# A nanobody against cyclic pyranopterin monophosphate synthase, swap by swap

The starting design is a 113-residue nanobody that rests all three of its binding loops, the CDRs, against cyclic pyranopterin monophosphate synthase from Alteromonadales. Plausible as they may look, the structures and binding effects here are computed, not measured.

Target sequence: MATFSHLNAGGEANMVDVSDKAVTVREATAQGYLYTSPEVIDQISNATIAKGDVFAVARIAGIQGAKRCADLIPLCHPLALSKVDVNFAIEPENNRIKTTCFCKLNGKTGVEMEALTGVNVALLTLFDMCKAIDPGMRLEGIQVLDKKGGKTGHWKSDNESTSSHTNDKKTLGE

Starting nanobody: QVQLVESGGGLVQPGRSLRLSCAASGYDLRYYETAWYRQAPGKQRELVASILTEYYINYADSVKGRFTISRDNGKNTVYLQMNSLKPEDTAVYYCNVGDGGYWGQGTQVTVSS

Computed backbone of the complex, before any changes:
Amino acid sequence: MATFSHLNAGGEANMVDVSDKAVTVREATAQGYLYTSPEVIDQISNATIAKGDVFAVARIAGIQGAKRCADLIPLCHPLALSKVDVNFAIEPENNRIKTTCFCKLNGKTGVEMEALTGVNVALLTLFDMCKAIDPGMRLEGIQVLDKKGGKTGHWKSDNESTSSHTNDKKTLGE
Amino acid sequence: QVQLVESGGGLVQPGRSLRLSCAASGYDLRYYETAWYRQAPGKQRELVASILTEYYINYADSVKGRFTISRDNGKNTVYLQMNSLKPEDTAVYYCNVGDGGYWGQGTQVTVSS
Repeated sequence: MATFSHLNAGGEANMVDVSDKAVTVREATAQGYLYTSPEVIDQISNATIAKGDVFAVARIAGIQGAKRCADLIPLCHPLALSKVDVNFAIEPENNRIKTTCFCKLNGKTGVEMEALTGVNVALLTLFDMCKAIDPGMRLEGIQVLDKKGGKTGHWKSDNESTSSHTNDKKTLGE
Repeated sequence: QVQLVESGGGLVQPGRSLRLSCAASGYDLRYYETAWYRQAPGKQRELVASILTEYYINYADSVKGRFTISRDNGKNTVYLQMNSLKPEDTAVYYCNVGDGGYWGQGTQVTVSS
């Protein structure tokens, strides 16, 4: 019975009934990138030295985005997240900033949508902060890295993220 | 100017332990993925361990269960605890910050009976 979850028998949009699902620990991590210019990377790197946490606004935005996922994605259940952790990693060789969002709760549904929403909102906030310098930036590579809990146990992306001979330019898509 | 200073290498007998340190100045390691690589003579440099966050750590298969990467953000330092050392762990160990962006000069580890 492998069908779309958010359609009923009549093919209409439907919020999935989770009344009978067990409450379990649910975790997910999502990732995405802001691809930018050497100038933005240099200015952000210098600012982390001179000014401390230059990512604070984007971190808070990502946290709020994850918490408000059901407001943005209409058929997602509203969830009381127990933890949201948004992090940034500057990658100067590739002129990009990695953003990750980790979400956790005890609940009846997974939290990968909340993690994805957190990444997207954090990336949009970074774009807004840097757009005067580089209006041509791109938000790319947004994906779930892993999720844990529920019936499926532990799912993990096989997108080369773990073995990481990351110097090879061709590995970005593969 | 930004610097990475590795320390803690040396000559040890098989089965012993070493702890490598990489102290960063000019970077805030919270905002970079950090890693240890190693290169034995005549071989390619290989990833040993990497840490993105406390929730996202990777190890090479050859070191799993023996080596532990960690980071102390207050000291701006990344560590590699190397237990149960074997002769095949002999290499120059390099600190890497920013997924290939910045490299230390390396510290020699020699495991010899």

Residues are numbered sequentially along each chain, without an antibody numbering scheme. In CDR1, Tyr31 and Tyr32 lie against the target's Ile90 and a neighbouring helix, while Glu33 forms a salt bridge with target Lys98. CDR2 lies across the target's strands, and CDR3 meets target Glu91 and Pro92.

In each round, a script makes one or two swaps in the parent sequence, meaning the best design so far.

## CDR1 and the surface around target Ile90

Q: Do Tyr31→Ile and Glu33→Leu together give stronger predicted binding than the parent sequence?

A: No, predicted binding weakens sharply. Tyr31 nestles against target Thr48, Phe55 and Ile90 and hydrogen-bonds to Asp53. Glu33 pairs with target Lys98, though it also sits near the like-charged Glu91. The hydrophobic replacements can supply neither the side-chain hydrogen bond nor the salt bridge. The variant has no reliable placement on the target, and the two effects cannot be separated.

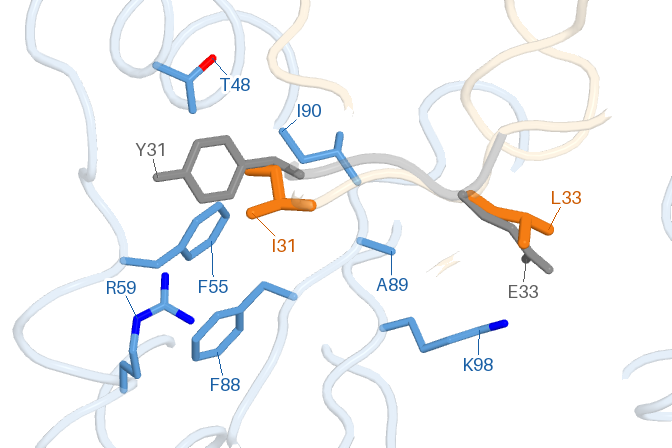
Tyr31→Ile and Glu33→Leu overlaid on the parent's pose near target Thr48, Phe55, Ile90 and Lys98, with old side chains gray, new ones orange and target residues blue. Each close-up shows one of several predicted models, with close polar atoms joined by dashes; the text counts only contacts that most of the models share.

Q: Does Tyr31→Arg weaken or strengthen modelled binding?

A: It weakens it greatly. Arginine puts a flexible, charged chain where a flat ring meets target Phe55 and Ile90. It could in principle pair with target Asp53, but no convincing complex emerges, which suggests that this partly hydrophobic patch accommodates it poorly.

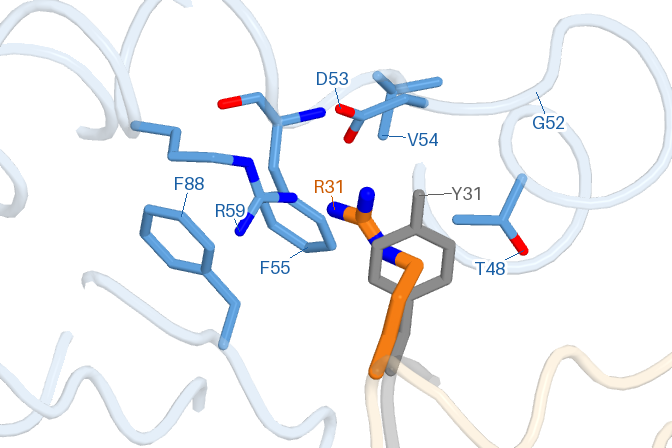
Tyr31→Arg overlaid on the parent's pose near target Thr48, Asp53, Phe55 and Arg59.

Q: Is the variant with Tyr32→Arg and Asp99→Val predicted to bind worse than the parent sequence?

A: Yes, far worse. Tyr32 hydrogen-bonds to target Ser45 and leans on Ile90, while Asp99 in CDR3 touches target Glu91. Valine removes that meeting of like charges, but any benefit is swamped. With no trustworthy pose for the variant, the cause stays open, and the starting design remains the parent sequence.

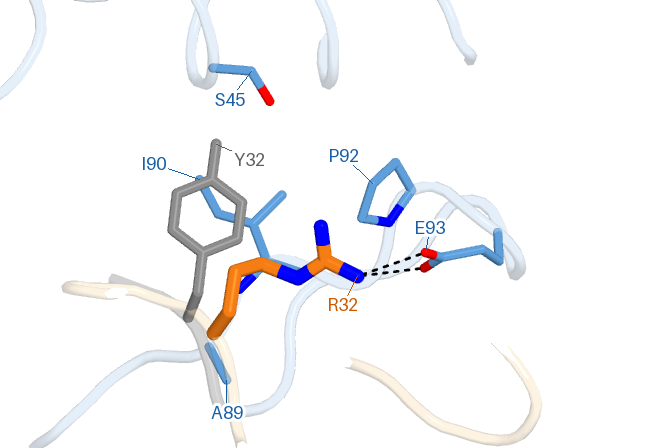
Tyr32→Arg beside target Ser45, Ile90, Pro92 and Glu93.

## CDR2 on the target's strands

Q: What is the expected binding outcome of Tyr56→Ile?

A: Probably improved binding. The tyrosine rests on target Leu145, whereas isoleucine meets Thr29 and Thr100. The nanobody shifts, and its Tyr55 gains contact with target Phe102. A compact, branched side chain may let the loop settle better against the strands. Ile56 joins the parent sequence.

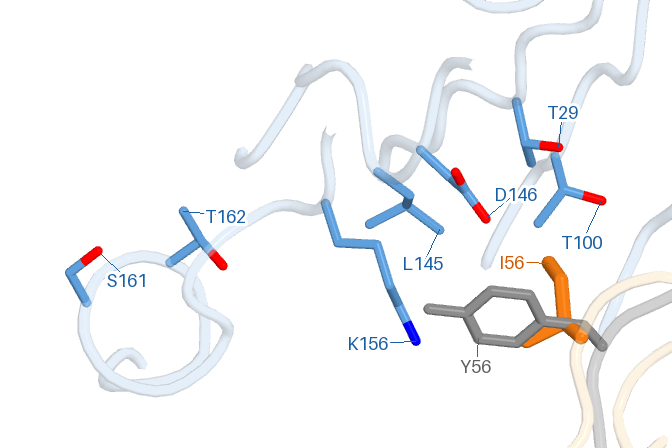
Tyr56→Ile among target Thr29, Thr100 and Leu145.

Q: Could Tyr55→Arg boost the nanobody's affinity for the target?

A: Yes, a boost is predicted. In the parent sequence, Tyr55 touches target Lys83, Asp85 and Phe102, with a hydrogen bond to Asp85. Arginine keeps the Phe102 contact and forms a salt bridge with Asp85. That pairing apparently outweighs having the positive Lys83 nearby. Arg55 is carried forward.

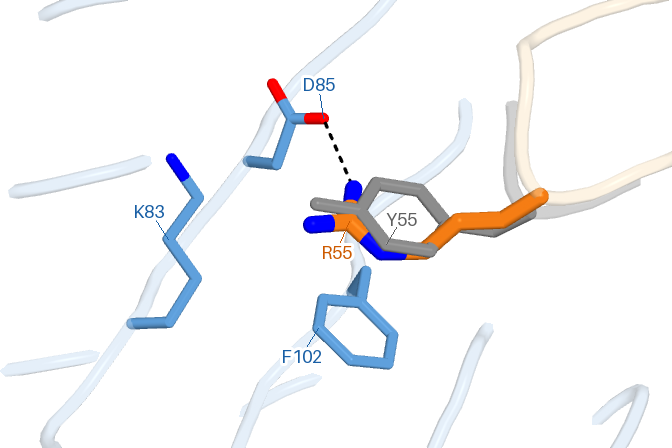
Tyr55→Arg with target Lys83, Asp85 and Phe102.

## CDR3 at target Pro92

Q: Does Tyr102→His bring stronger predicted binding than the parent sequence?

A: No, predicted binding weakens. The nanobody's Tyr102 lies against target Pro92, a common pairing of aromatic ring and proline. The smaller, more polar histidine holds no lasting contact with the target. The nanobody's Tyr32 picks up Pro92, but that does not appear to compensate.

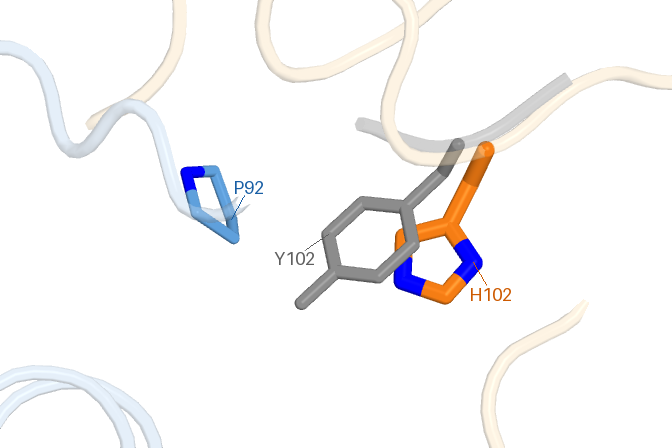
Tyr102→His next to target Pro92.

## CDR2 around target Asp85

Q: Does Arg55→Glu strengthen or weaken binding in the model?

A: It weakens it severely. The salt bridge to target Asp85 and the contact with Phe102 both vanish, and glutamate finds no stable partner. The pose moves, and the nanobody's Leu52 loses target Lys98. Repulsion between the new acid and Asp85 is a likely contributor.

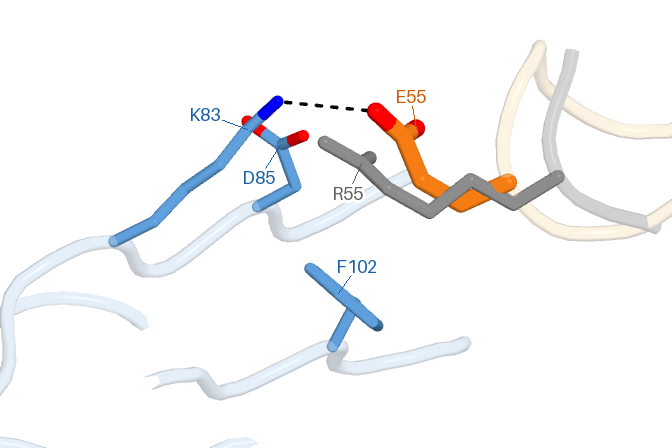
Arg55→Glu near target Lys83, Asp85 and Phe102.

Q: Is the variant with Thr53→Ser and Arg55→Val a poorer binder than the parent sequence?

A: Yes, it is predicted to be poorer. Serine keeps threonine's contact with target Asn87, and valine still touches Phe102 but cannot pair with Asp85. The nanobody shifts, bringing its Leu52 against target Ala89. The missing salt bridge is a plausible cause, though neither swap is tested alone.

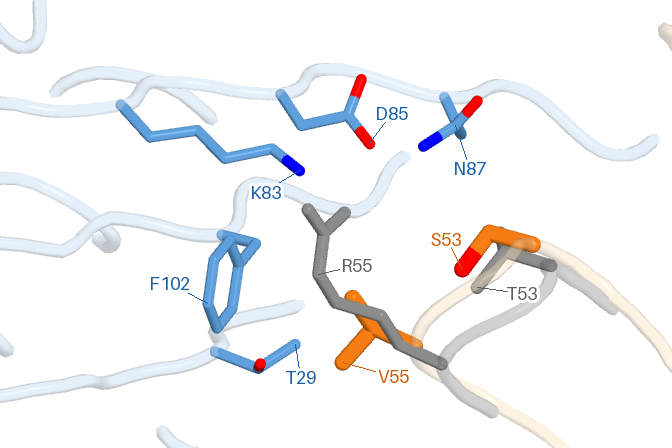
Thr53→Ser and Arg55→Val with target Asp85, Asn87 and Phe102.

## CDR3 beside target Pro92 and Glu93

Q: What is Gly101→Tyr expected to do to binding?

A: Probably diminish it. Gly101 only grazes target Pro92 and Glu93, and tyrosine makes real contact with both. The nanobody's Tyr32 also reaches Pro92. However, its Asp99 no longer rests on target Glu91, and its Tyr102 loses Pro92, so the new ring seems to displace its neighbours.

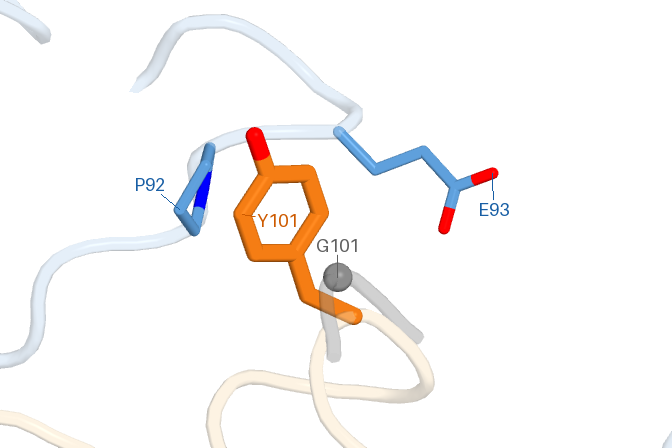
Gly101→Tyr beside target Pro92 and Glu93.

Q: Could Gly101→Thr raise the predicted affinity?

A: No, it likely lowers it. Threonine touches target Pro92, as does the nanobody's Tyr32, and nothing is lost elsewhere, so the contacts do not explain the decline. Since both replacements fare worse, the loop may need a backbone shape that glycine adopts more easily.

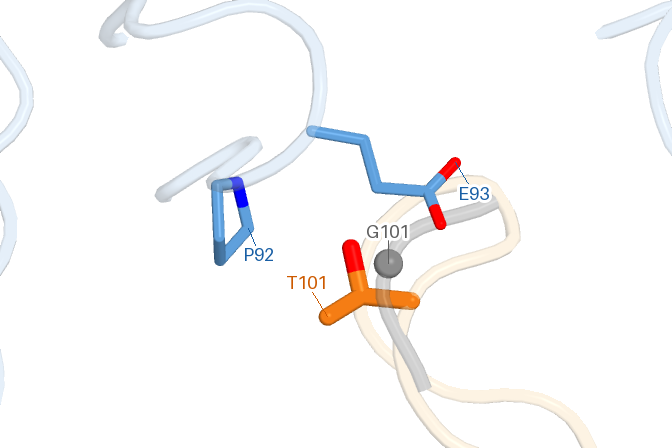
Gly101→Thr beside target Pro92 and Glu93.

## Across CDR1 and CDR3

Q: Does Tyr31→Leu make for stronger binding than the parent sequence?

A: No, computed binding weakens. Leucine keeps the contacts with target Thr48, Phe55 and Ile90, preserves the backbone hydrogen bond to Ile90, and adds Ile49 as the pose shifts. It cannot hydrogen-bond to target Asp53, however. Hydrophobic bulk seems to do only part of tyrosine's job.

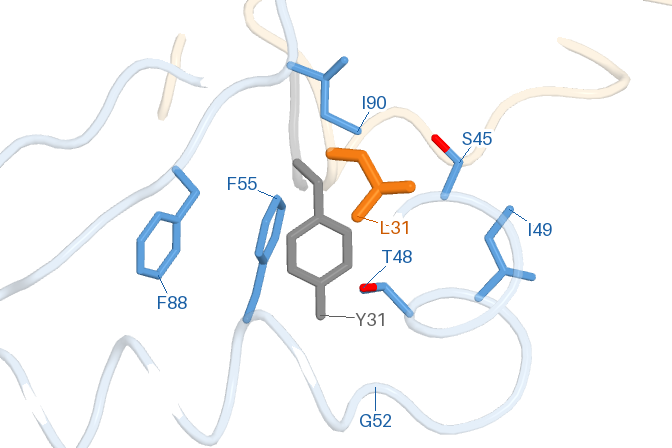
Tyr31→Leu among target Thr48, Ile49, Phe55 and Ile90.

Q: Do Arg30→Asn and Tyr102→Phe together weaken or strengthen predicted binding?

A: They weaken it by a wide margin. Arg30 merely brushes target Phe88, and phenylalanine retains the ring that Tyr102 lays on target Pro92. Even so, the variant cannot be placed with confidence. The parent's contacts offer no clear explanation, and either swap could be responsible.

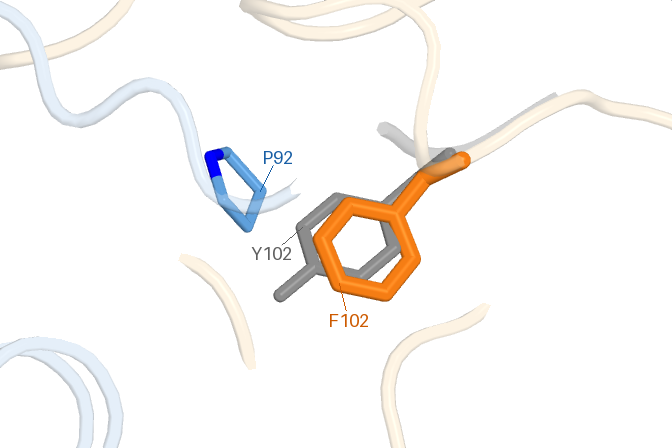
Tyr102→Phe overlaid on the parent's pose near target Pro92.

Q: Is the variant with Tyr27→Ser and Asn96→Ile worse at binding than the parent sequence?

A: No, it is predicted to be better. The nanobody's position 27 skims target Ile49 before and after. Asn96 has no consistent target contact, but isoleucine settles against His165 in the target's C-terminal tail. Elsewhere on the nanobody, Ala35 also meets His165, Glu33 hydrogen-bonds to target Ser163, and Tyr32 reaches target Pro92.

A nonpolar side chain at position 96 may give the histidine ring a better resting surface, although the swaps arrive together and neither can take sole credit. Both enter the parent sequence.

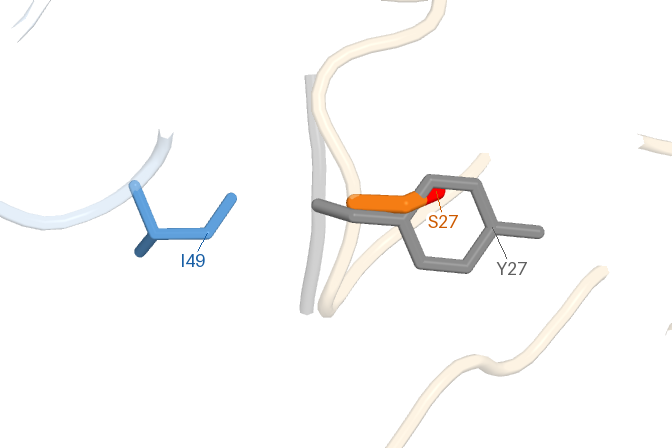
Tyr27→Ser near target Ile49.

Q: What binding outcome is expected from Tyr32→Arg and Asp99→Val in this new parent sequence?

A: Probably much weaker binding, as before. This time there is a pose to inspect. Arg32 stays against target Ile90 and Pro92, adding a hydrogen bond to Ile90's backbone and a salt bridge with Glu93, but the bond to Ser45 is gone. Val99 touches target Glu91, Glu93 and Ser164 and bonds to Glu93 through its own backbone, yet lacks aspartate's hydrogen bonds to Asn94. The lost polar links may matter more than the new charge pair.

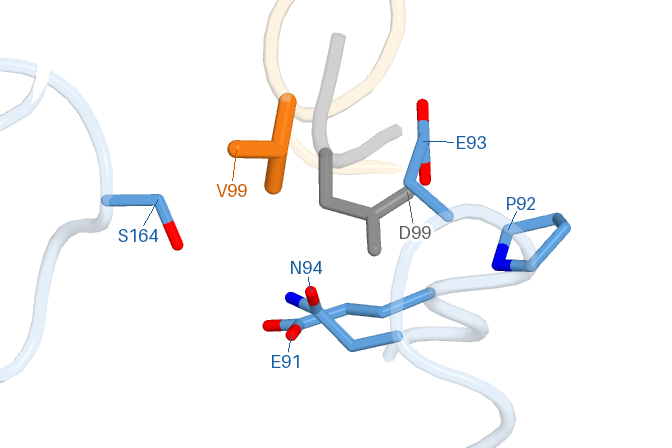
Asp99→Val among target Glu91, Glu93, Asn94 and Ser164.

Q: Could Tyr32→Ile with Ile96→Val tighten binding?

A: No, a large drop is predicted. Isoleucine lacks the ring and hydroxyl with which Tyr32 covers target Ile90 and Pro92 and bonds to Ser45. Valine offers target His165 a shorter side chain. No dependable pose results, so either loss might contribute.

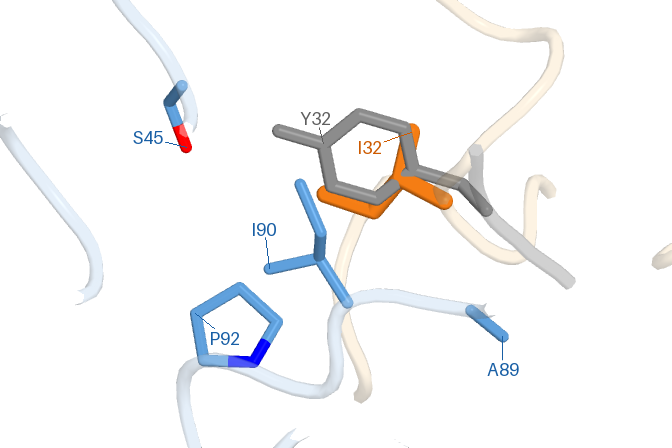
Tyr32→Ile beside target Ser45, Ile90 and Pro92.

## CDR2 between target Asp85 and Phe102

Q: Does Arg55→Asn improve on the predicted binding of the parent sequence?

A: No, it falls far short. The short, neutral asparagine hardly reaches target Lys83, Asp85 or Phe102, and the salt bridge disappears. Other nanobody residues lose target partners too: Tyr32 loses Pro92, Glu33 its bond to Ser163, and Ala35 its contact with His165. Arg55 may therefore help steady the wider interface.

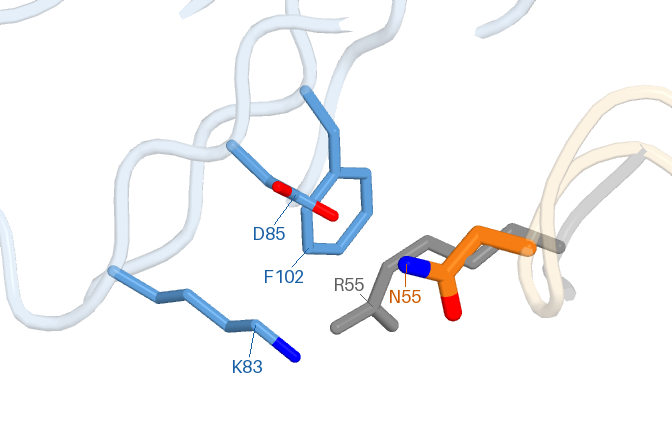
Arg55→Asn near target Lys83, Asp85 and Phe102.

## The whole interface

The best design carries Tyr27→Ser, Tyr55→Arg, Tyr56→Ile and Asn96→Ile. It is predicted to bind far better than the start, and its interface is modelled with confidence.

Final sequence: QVQLVESGGGLVQPGRSLRLSCAASGSDLRYYETAWYRQAPGKQRELVASILTERIINYADSVKGRFTISRDNGKNTVYLQMNSLKPEDTAVYYCIVGDGGYWGQGTQVTVSS

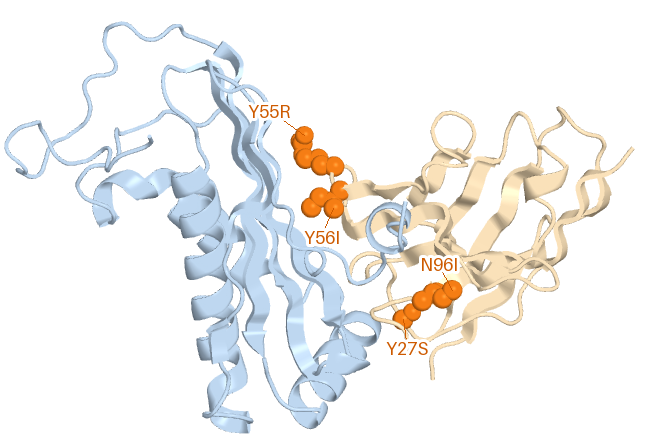
The final complex, with the target pale blue, the nanobody pale orange and side chains that differ from the start as orange spheres.

## What this target wants from a binder

Around target Ile90, the predictions favor tyrosines at nanobody positions 31 and 32, combining ring contacts with hydrogen bonds to target Asp53 and Ser45. The evidence is firmer for position 31, since 32 never changes alone. On the strands, they favor a long, positive side chain at binder position 55 to reach target Asp85 and Phe102, and isoleucine over tyrosine at 56.

In CDR3, they favor keeping Gly101, Tyr102 against target Pro92, and probably Asp99 with its hydrogen bonds. Nonpolar Ile96, favored together with Ser27, joins the nanobody's Ala35, Tyr37, Leu47 and Ser50 around target His165, though contacts with a potentially flexible tail deserve caution.

The predictions argue against an acidic or short neutral residue at binder position 55, added bulk at 101, and giving up the tyrosines at 31, 32 and 102, even when a replacement makes new contacts.